# Tuning a nanobody against a NIPSNAP domain protein

The starting design is a 119-residue nanobody that sits across a helical face and a neighbouring strand of its target, a NIPSNAP domain-containing protein from Actinomycetes. Every structure and outcome here comes from comparing computer predictions, and none is measured.

Target sequence: MIHELREYRALPGRAEDLHRRFADDTLALFAEFGLQVEGFWHEAGNRARIVYLLAFPDLEAADAHWARFQADPRWRALKARTESDGPLISEIRSTFLITPAYARS

Starting design: EVQLVESGGGLVKPGGSLRLSCAASGFLLDRNSNFWFRQAPGKEREFVSAILRLGSTFYADSVKGRFTISRDNAKNSLYLQMNSLRAEDTAVYYCVTSIWEGGLLREYWGQGTLVTVSS

Predicted starting complex, target first:
Amino acid sequence: MIHELREYRALPGRAEDLHRRFADDTLALFAEFGLQVEGFWHEAGNRARIVYLLAFPDLEAADAHWARFQADPRWRALKARTESDGPLISEIRSTFLITPAYARS
Amino acid sequence: EVQLVESGGGLVKPGGSLRLSCAASGFLLDRNSNFWFRQAPGKEREFVSAILRLGSTFYADSVKGRFTISRDNAKNSLYLQMNSLRAEDTAVYYCVTSIWEGGLLREYWGQGTLVTVSS
Repeated sequence: MIHELREYRALPGRAEDLHRRFADDTLALFAEFGLQVEGFWHEAGNRARIVYLLAFPDLEAADAHWARFQADPRWRALKARTESDGPLISEIRSTFLITPAYARS
Repeated sequence: EVQLVESGGGLVKPGGSLRLSCAASGFLLDRNSNFWFRQAPGKEREFVSAILRLGSTFYADSVKGRFTISRDNAKNSLYLQMNSLRAEDTAVYYCVTSIWEGGLLREYWGQGTLVTVSS
């Protein structure tokens, strides 16, 4: 079991568009493609910074699930529509996390 | 500089074969997932095939059994062997890779290579 921490920064004036895309469409597609969300937040007092945590069996599974999601025509059409007037996101950080032995239950 | 350059497109009769190549520079293909997409006239771009970092492959249902994706890590090149070609395979074929740069996941596309399947 590994986790992926995803940290997004929305472009100025685009935060609500990004939240709407996640809420209306993207989280459902994540579930369909095995991108298992274990937590989803925005920074307190700052809706332009979104943070979420994914879980995967291993890195190979993470790689495969992301590749299938990225190739999906519904996601590609959604991204094109919602970004027709420019991108929503200025920065994404992706960090894979492993539980150290002392933190396992 | 990241570059993807496709070649190998052309005119072919139904039932024929073509092999597409994509030469990559400025990054390593085997550190990323690599894709072939295509766009037929008047249609949206569609997924054709992918090869993942560890070599696992995936295909659109419409090309399974006829197309084979491969990667030569020593040459930093991606290939698409297309057999049993049909008129509906007529499209511009694109080599695609997503790469992390400066805190953004950037999607790089080659210029495309035209495949025409015609009697």

Numbering runs sequentially along each chain and follows no antibody scheme. The binder's CDR2 loop covers one end of the helical face: Leu52 rests against the target's Asp63 and Ala64, Arg53 forms a salt bridge with Asp63, Leu54 meets Glu60, and Phe58 lies on Arg68. Further along, Phe35 of CDR1 touches target Ala67, and framework residues Phe37 and Phe47 cover target Ala71, with Phe37 also reaching Arg76.

CDR3 handles the strand. Its Trp100 leans on target Ile92, Gly103 makes a backbone-to-backbone hydrogen bond with that same residue, and Leu104 sits against target Ser90. Glu107, also in CDR3, pairs with the target's helical Arg76. Each round mutates the best design so far, called the parent sequence, and is judged against it.

Round 1. Carrying Ser98Ala, the binder is predicted to attach to the target far less firmly. Ser98, in CDR3, has no steady contact with the target, yet the alanine variant cannot be placed with confidence. The lost hydroxyl may help shape the loop, but the contacts do not explain the result. The starting design remains the parent.

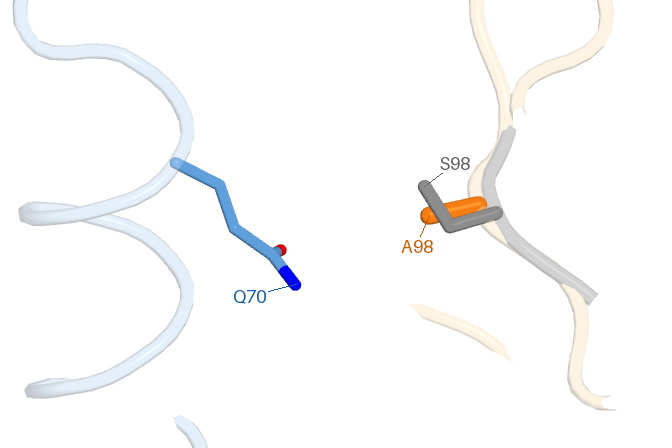
Ser98Ala near target Gln70, with the old side chain in gray, the new one in orange and target residues in blue. Each close-up shows one of several predicted models, with close polar atoms joined by dashes; the text follows the consensus of the predictions, so the two can differ.

Round 2. The Leu104Thr variant looks like a much worse binder than the parent sequence in the prediction. Leucine at this CDR3 position lies against target Ser90, whereas threonine leaves the complex with no reliable arrangement. Threonine is shorter and more polar, so it probably supplies too little nonpolar surface. Leu104 stays.

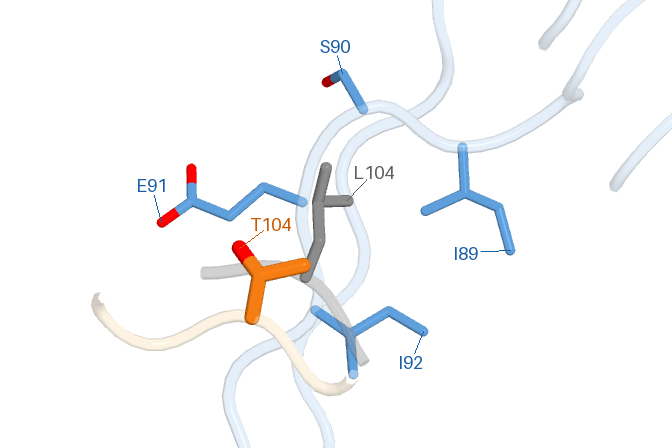
Leu104Thr, overlaid on the parent's pose, beside target Ile89, Ser90, Glu91 and Ile92.

Round 3. The Ser98Leu variant is expected to gain affinity for the target. Where serine made no lasting contact, leucine reaches Gln70 on the target helix and settles against it. Reach seems to matter more than simply removing a polar group, since the small, nonpolar alanine fared so poorly here. Ser98Leu joins the parent sequence.

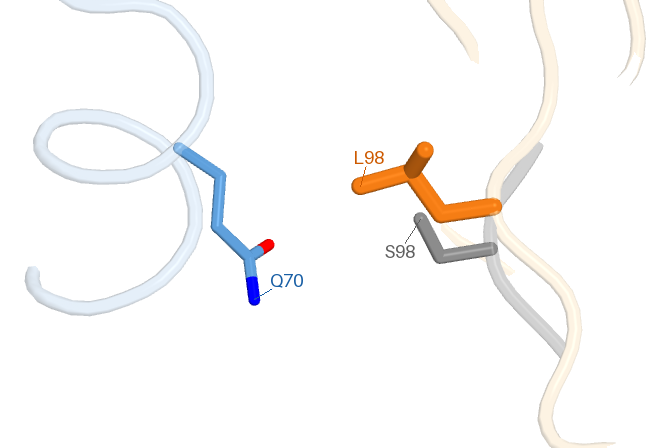
Ser98Leu beside target Gln70.

Round 4. Modelled in complex with the target, the Leu104Arg variant is seemingly a far weaker binder. In the new parent, Leu104 touches both Ser90 and the loop residue Ile89 of the target. With arginine, no convincing binding position emerges. Arginine has plenty of length, so its charge may be what makes it a poor neighbour for the hydrocarbon side chain of Ile89. The mutation is dropped.

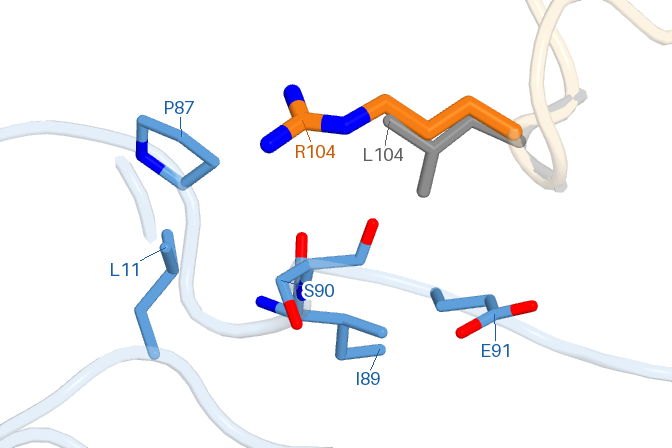
Leu104Arg, superimposed on the parent's pose, with target Leu11, Pro87, Ile89, Ser90 and Glu91.

Round 5. With Leu98Gln/Gly103Met, the binder is predicted to hold the target less firmly. Gln98 trades leucine's packing against target Gln70 for a hydrogen bond. Met103 keeps the backbone bond to target Ile92 and adds contact with Glu91 and Arg93. Nearby, binder Trp100 picks up target Ser94, while binder Leu104 loses Ile89. The new contacts apparently fail to repay the lost packing, although neither mutation can be blamed alone. Both are set aside.

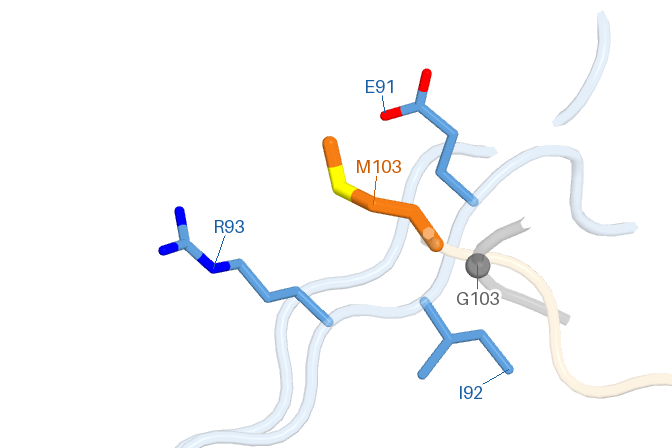
Gly103Met beside target Glu91, Ile92 and Arg93.

Round 6. The Arg31Leu/Leu52Ala variant looks, by computation, like a far better binder than the parent sequence. Position 31, in CDR1, has no consistent target contact before or after. In CDR2, Leu52 touched target Asp63, Ala64 and Ala67, while Ala52 touches only Asp63. Its neighbours gain, however: Arg53 and Leu54 each make a backbone hydrogen bond to Asp63, and Leu54 reaches target Leu59. A smaller side chain plausibly lets the loop settle closer to the helix, but the two mutations are never tested apart. Both are carried forward.

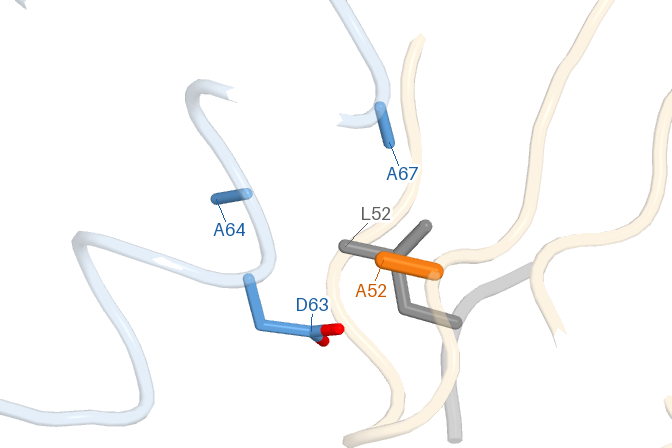
Leu52Ala beside target Asp63, Ala64 and Ala67.

Round 7. The Arg53His/Leu54Lys variant is expected to lose much of its affinity. In the parent, these CDR2 residues grip target Asp63 through a salt bridge and backbone hydrogen bonds, and Leu54 lies across Leu59, Glu60 and Asp63. The variant has no dependable placement. Histidine is shorter than arginine and mostly neutral, and lysine brings a charge where leucine was packing, so either could be responsible. The parent is unchanged.

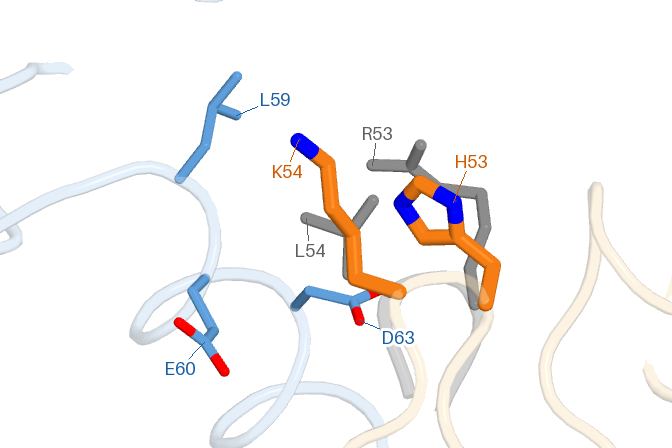
Arg53His/Leu54Lys, overlaid on the parent's pose, with target Leu59, Glu60 and Asp63.

Round 8. As modelled on the target, Arg53Tyr/Trp100Tyr appears to be a much weaker binder. Tyr53 retains the backbone hydrogen bond to target Asp63 and rests against it, but cannot form a salt bridge. In CDR3, Tyr100 hydrogen bonds to target Arg6 in place of tryptophan's contact with Ile92. A charge pair and a nonpolar contact disappear together, so their shares of the loss are unclear. Neither mutation is kept.

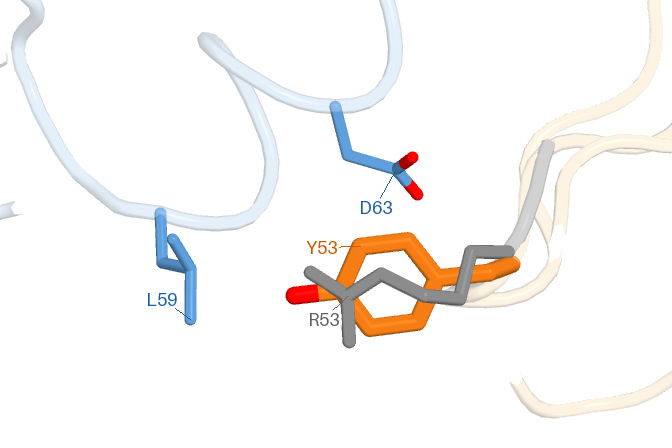
Arg53Tyr beside target Leu59 and Asp63.

Round 9. Carrying Leu29Phe/Ser56Thr, the binder is predicted to attach about as firmly as before. Neither leucine nor phenylalanine at CDR1 position 29 engages the target steadily. In CDR2, Ser56 only grazes target Glu60 and Ala64, while Thr56 hydrogen bonds to the first and presses on the second. These additions bring no clear benefit, and the parent sequence stands.

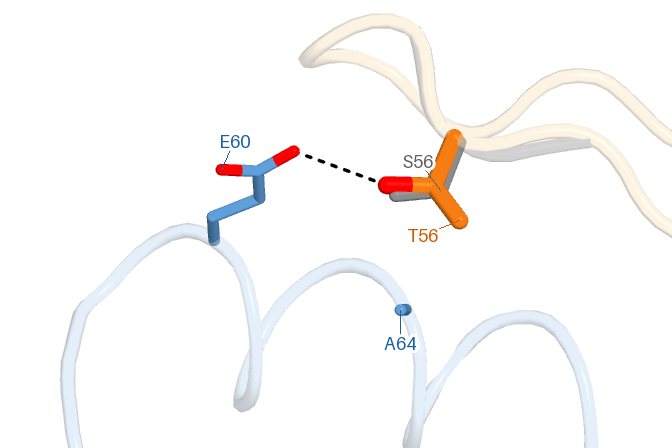
Ser56Thr, from the double mutant, beside target Glu60 and Ala64.

Round 10. Ser56Thr alone looks like neither a better nor a worse binder than the parent sequence in the model. Threonine, with its extra methyl group, again meets target Ala64, this time without the hydrogen bond to Glu60. Together with the previous round, this suggests that both Ser56Thr and Leu29Phe are close to neutral. Ser56 stays.

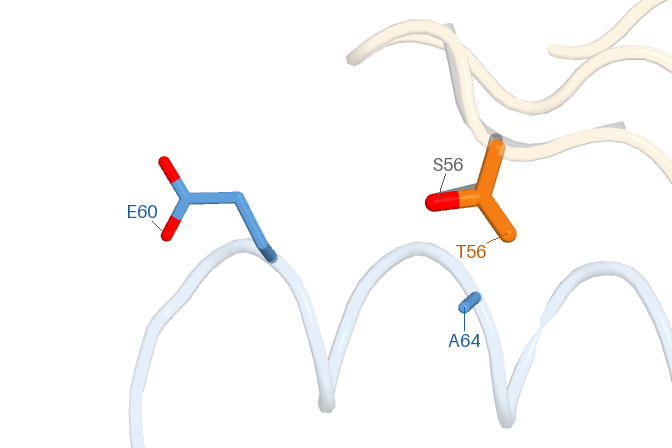
Ser56Thr, as a single mutation, beside target Glu60 and Ala64.

Round 11. The Arg53Asn variant is predicted to suffer a large loss of affinity. Arg53 holds target Asp63 by both backbone and side chain, and with the short, neutral asparagine the binder finds no well-defined seat. This time position 53 changes alone. All its tested replacements give up a dependable positive charge, which points to the salt bridge as the important feature. Arginine is retained.

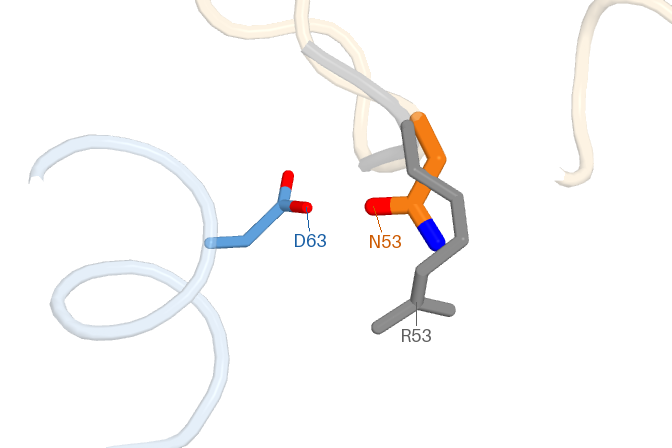
Arg53Asn, superimposed on the parent's pose, next to target Asp63.

Round 12. In the modelled complex, Trp100Val is seemingly a far weaker binder. Tryptophan's broad ring system covers Ile92 on the target strand, whereas valine makes no persistent target contact. Being hydrophobic is apparently not enough, as the side chain must also be large enough to span the gap. The parent keeps Trp100.

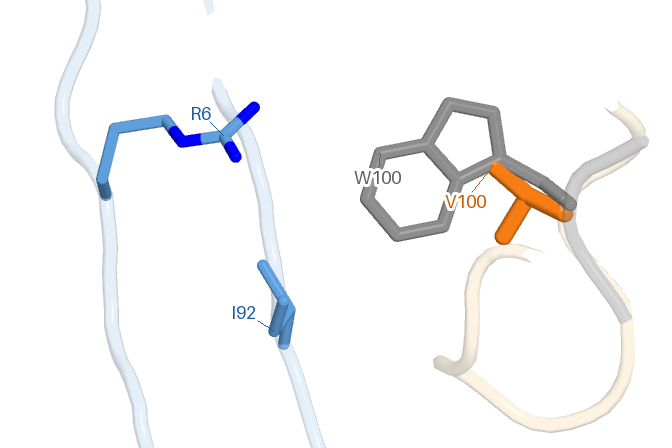
Trp100Val with target Arg6 and Ile92.

Round 13. With Leu104Ile, the binder is expected to attach with roughly equal firmness. Isoleucine maintains the contact with target Ser90, though not the one with Ile89. Set beside threonine and arginine, it suggests that this position needs a nonpolar side chain of about leucine's size, with some freedom in shape. With no clear gain, Leu104 remains.

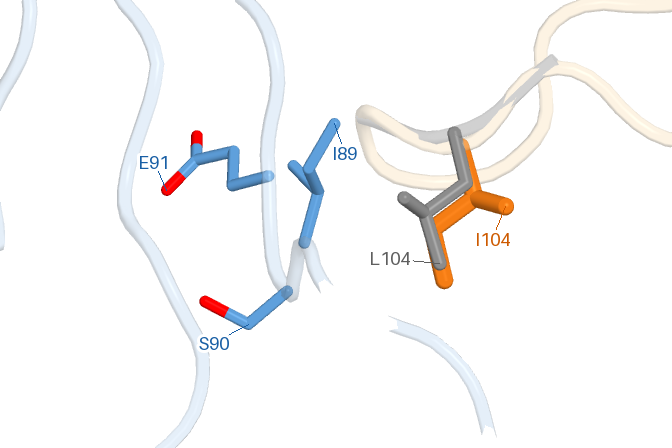
Leu104Ile beside target Ile89, Ser90 and Glu91.

Round 14. The Gly103Asn variant is computed to be a worse binder than the parent sequence. Asparagine preserves the backbone bond to target Ile92 and adds contact with Glu91, but binder Leu104 slips off target Ile89, as it did in the variant carrying Met103. Leu104Ile lost that contact at no evident cost, so it is unlikely to be the whole explanation. Glycine may allow a loop shape that a side chain disturbs, and it stays in the parent.

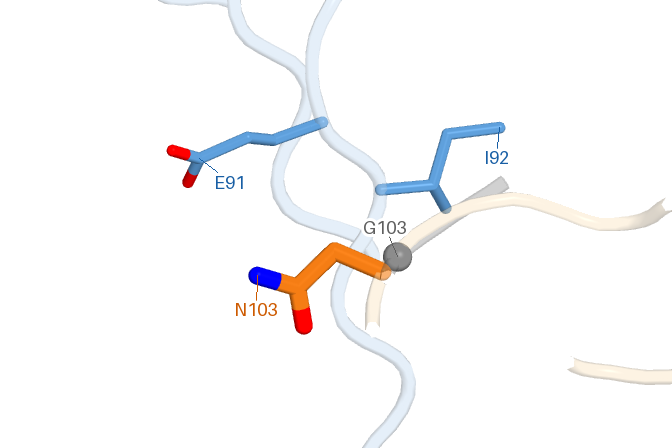
Gly103Asn beside target Glu91 and Ile92.

Round 15. The Phe58Trp variant is expected to lose affinity for the target. Phe58, in CDR2, lies over target Ala64 and Arg68, one helical turn apart. Tryptophan keeps Arg68 but exchanges Ala64 for Ala67. The larger ring seems to sit differently on the helix and fit it less well, and the mutation is not adopted.

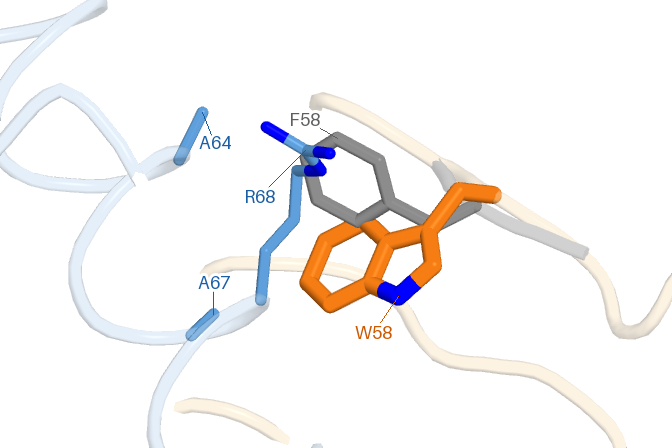
Phe58Trp with target Ala64, Ala67 and Arg68.

Round 16. Modelled with the target, Glu107Tyr appears to bind far more weakly. The CDR3 glutamate forms a salt bridge with target Arg76, while tyrosine instead hydrogen bonds to the backbone of target Gln70. Binder Trp109 now rests on Arg76, but neither new contact offers a negative charge to balance that arginine, which is the likely cost. Glu107 is retained.

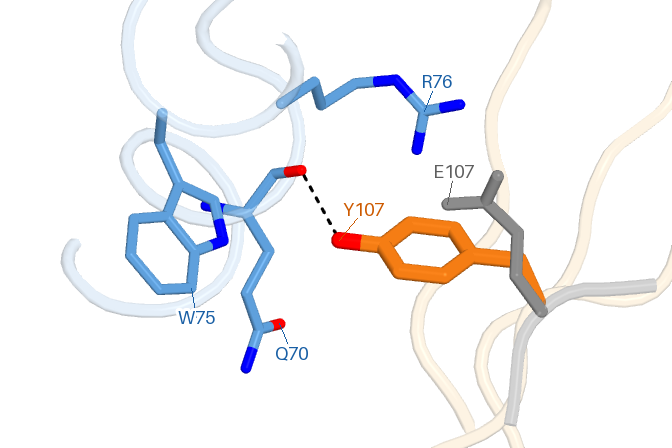
Glu107Tyr with target Gln70, Trp75 and Arg76.

Round 17. Carrying Ser33Asn/Phe58Tyr, the binder is predicted to attach less firmly. In CDR1, Ser33 merely brushes target Ala67, whereas Asn33 sits against it and hydrogen bonds to Gln70. Tyr58 keeps phenylalanine's contacts with target Ala64 and Arg68 and adds a hydrogen bond to the Ala64 backbone. These gains do not explain the decline. Burying polar groups can cost more than their bonds return, but neither mutation is isolated here. The parent sequence stands.

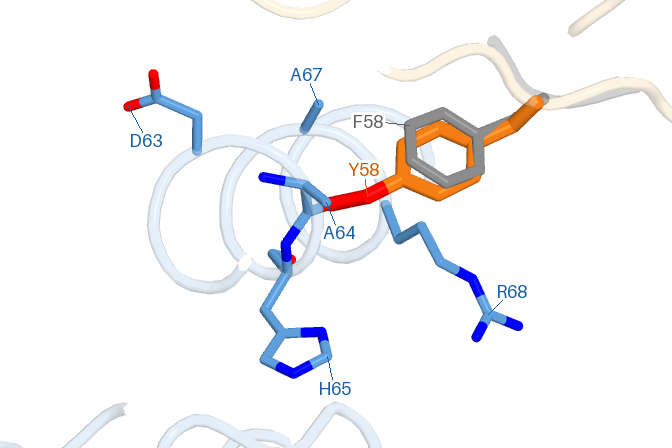
Phe58Tyr with target Asp63, Ala64, His65, Ala67 and Arg68.

The best design overall is the one from round 6, which carries Arg31Leu/Leu52Ala/Ser98Leu relative to the start. It is predicted to bind far better than the starting design, and its interface is modelled with confidence.

Final design: EVQLVESGGGLVKPGGSLRLSCAASGFLLDLNSNFWFRQAPGKEREFVSAIARLGSTFYADSVKGRFTISRDNAKNSLYLQMNSLRAEDTAVYYCVTLIWEGGLLREYWGQGTLVTVSS

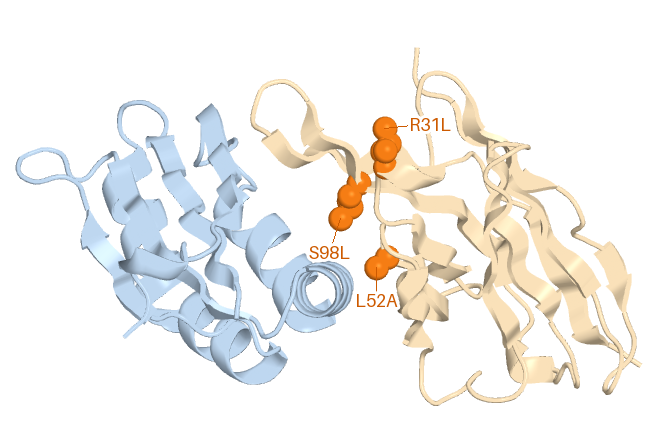
The whole final complex, with the target in pale blue, the binder in pale orange and the side chains that differ from the start as orange spheres.

So what does this target want from a binder? Along its helical face, the predictions favor two charge pairs: binder Arg53 with target Asp63, and binder Glu107 with target Arg76. They also favor a CDR2 backbone close enough to hydrogen bond to Asp63, an arrangement seen when the small Ala52 arrives together with Leu31. Nonpolar side chains fill in the rest, with binder Leu54 on target Leu59, Phe58 on Ala64 and Arg68, and Leu98 on Gln70. The binder's Phe35, Phe37 and Phe47 cover target Ala71 and Arg76, though their importance goes untested.

At the target strand, the predictions favor a large ring at binder position 100 to cover Ile92, glycine at 103, and leucine or isoleucine at 104. They argue against removing either salt bridge, shrinking Trp100, adding a side chain at 103, placing a polar or charged residue at 104, using alanine at 98, or enlarging Phe58 to tryptophan. Extra contacts alone are a poor guide, since several variants add hydrogen bonds or packing and are still predicted to bind no better, or worse.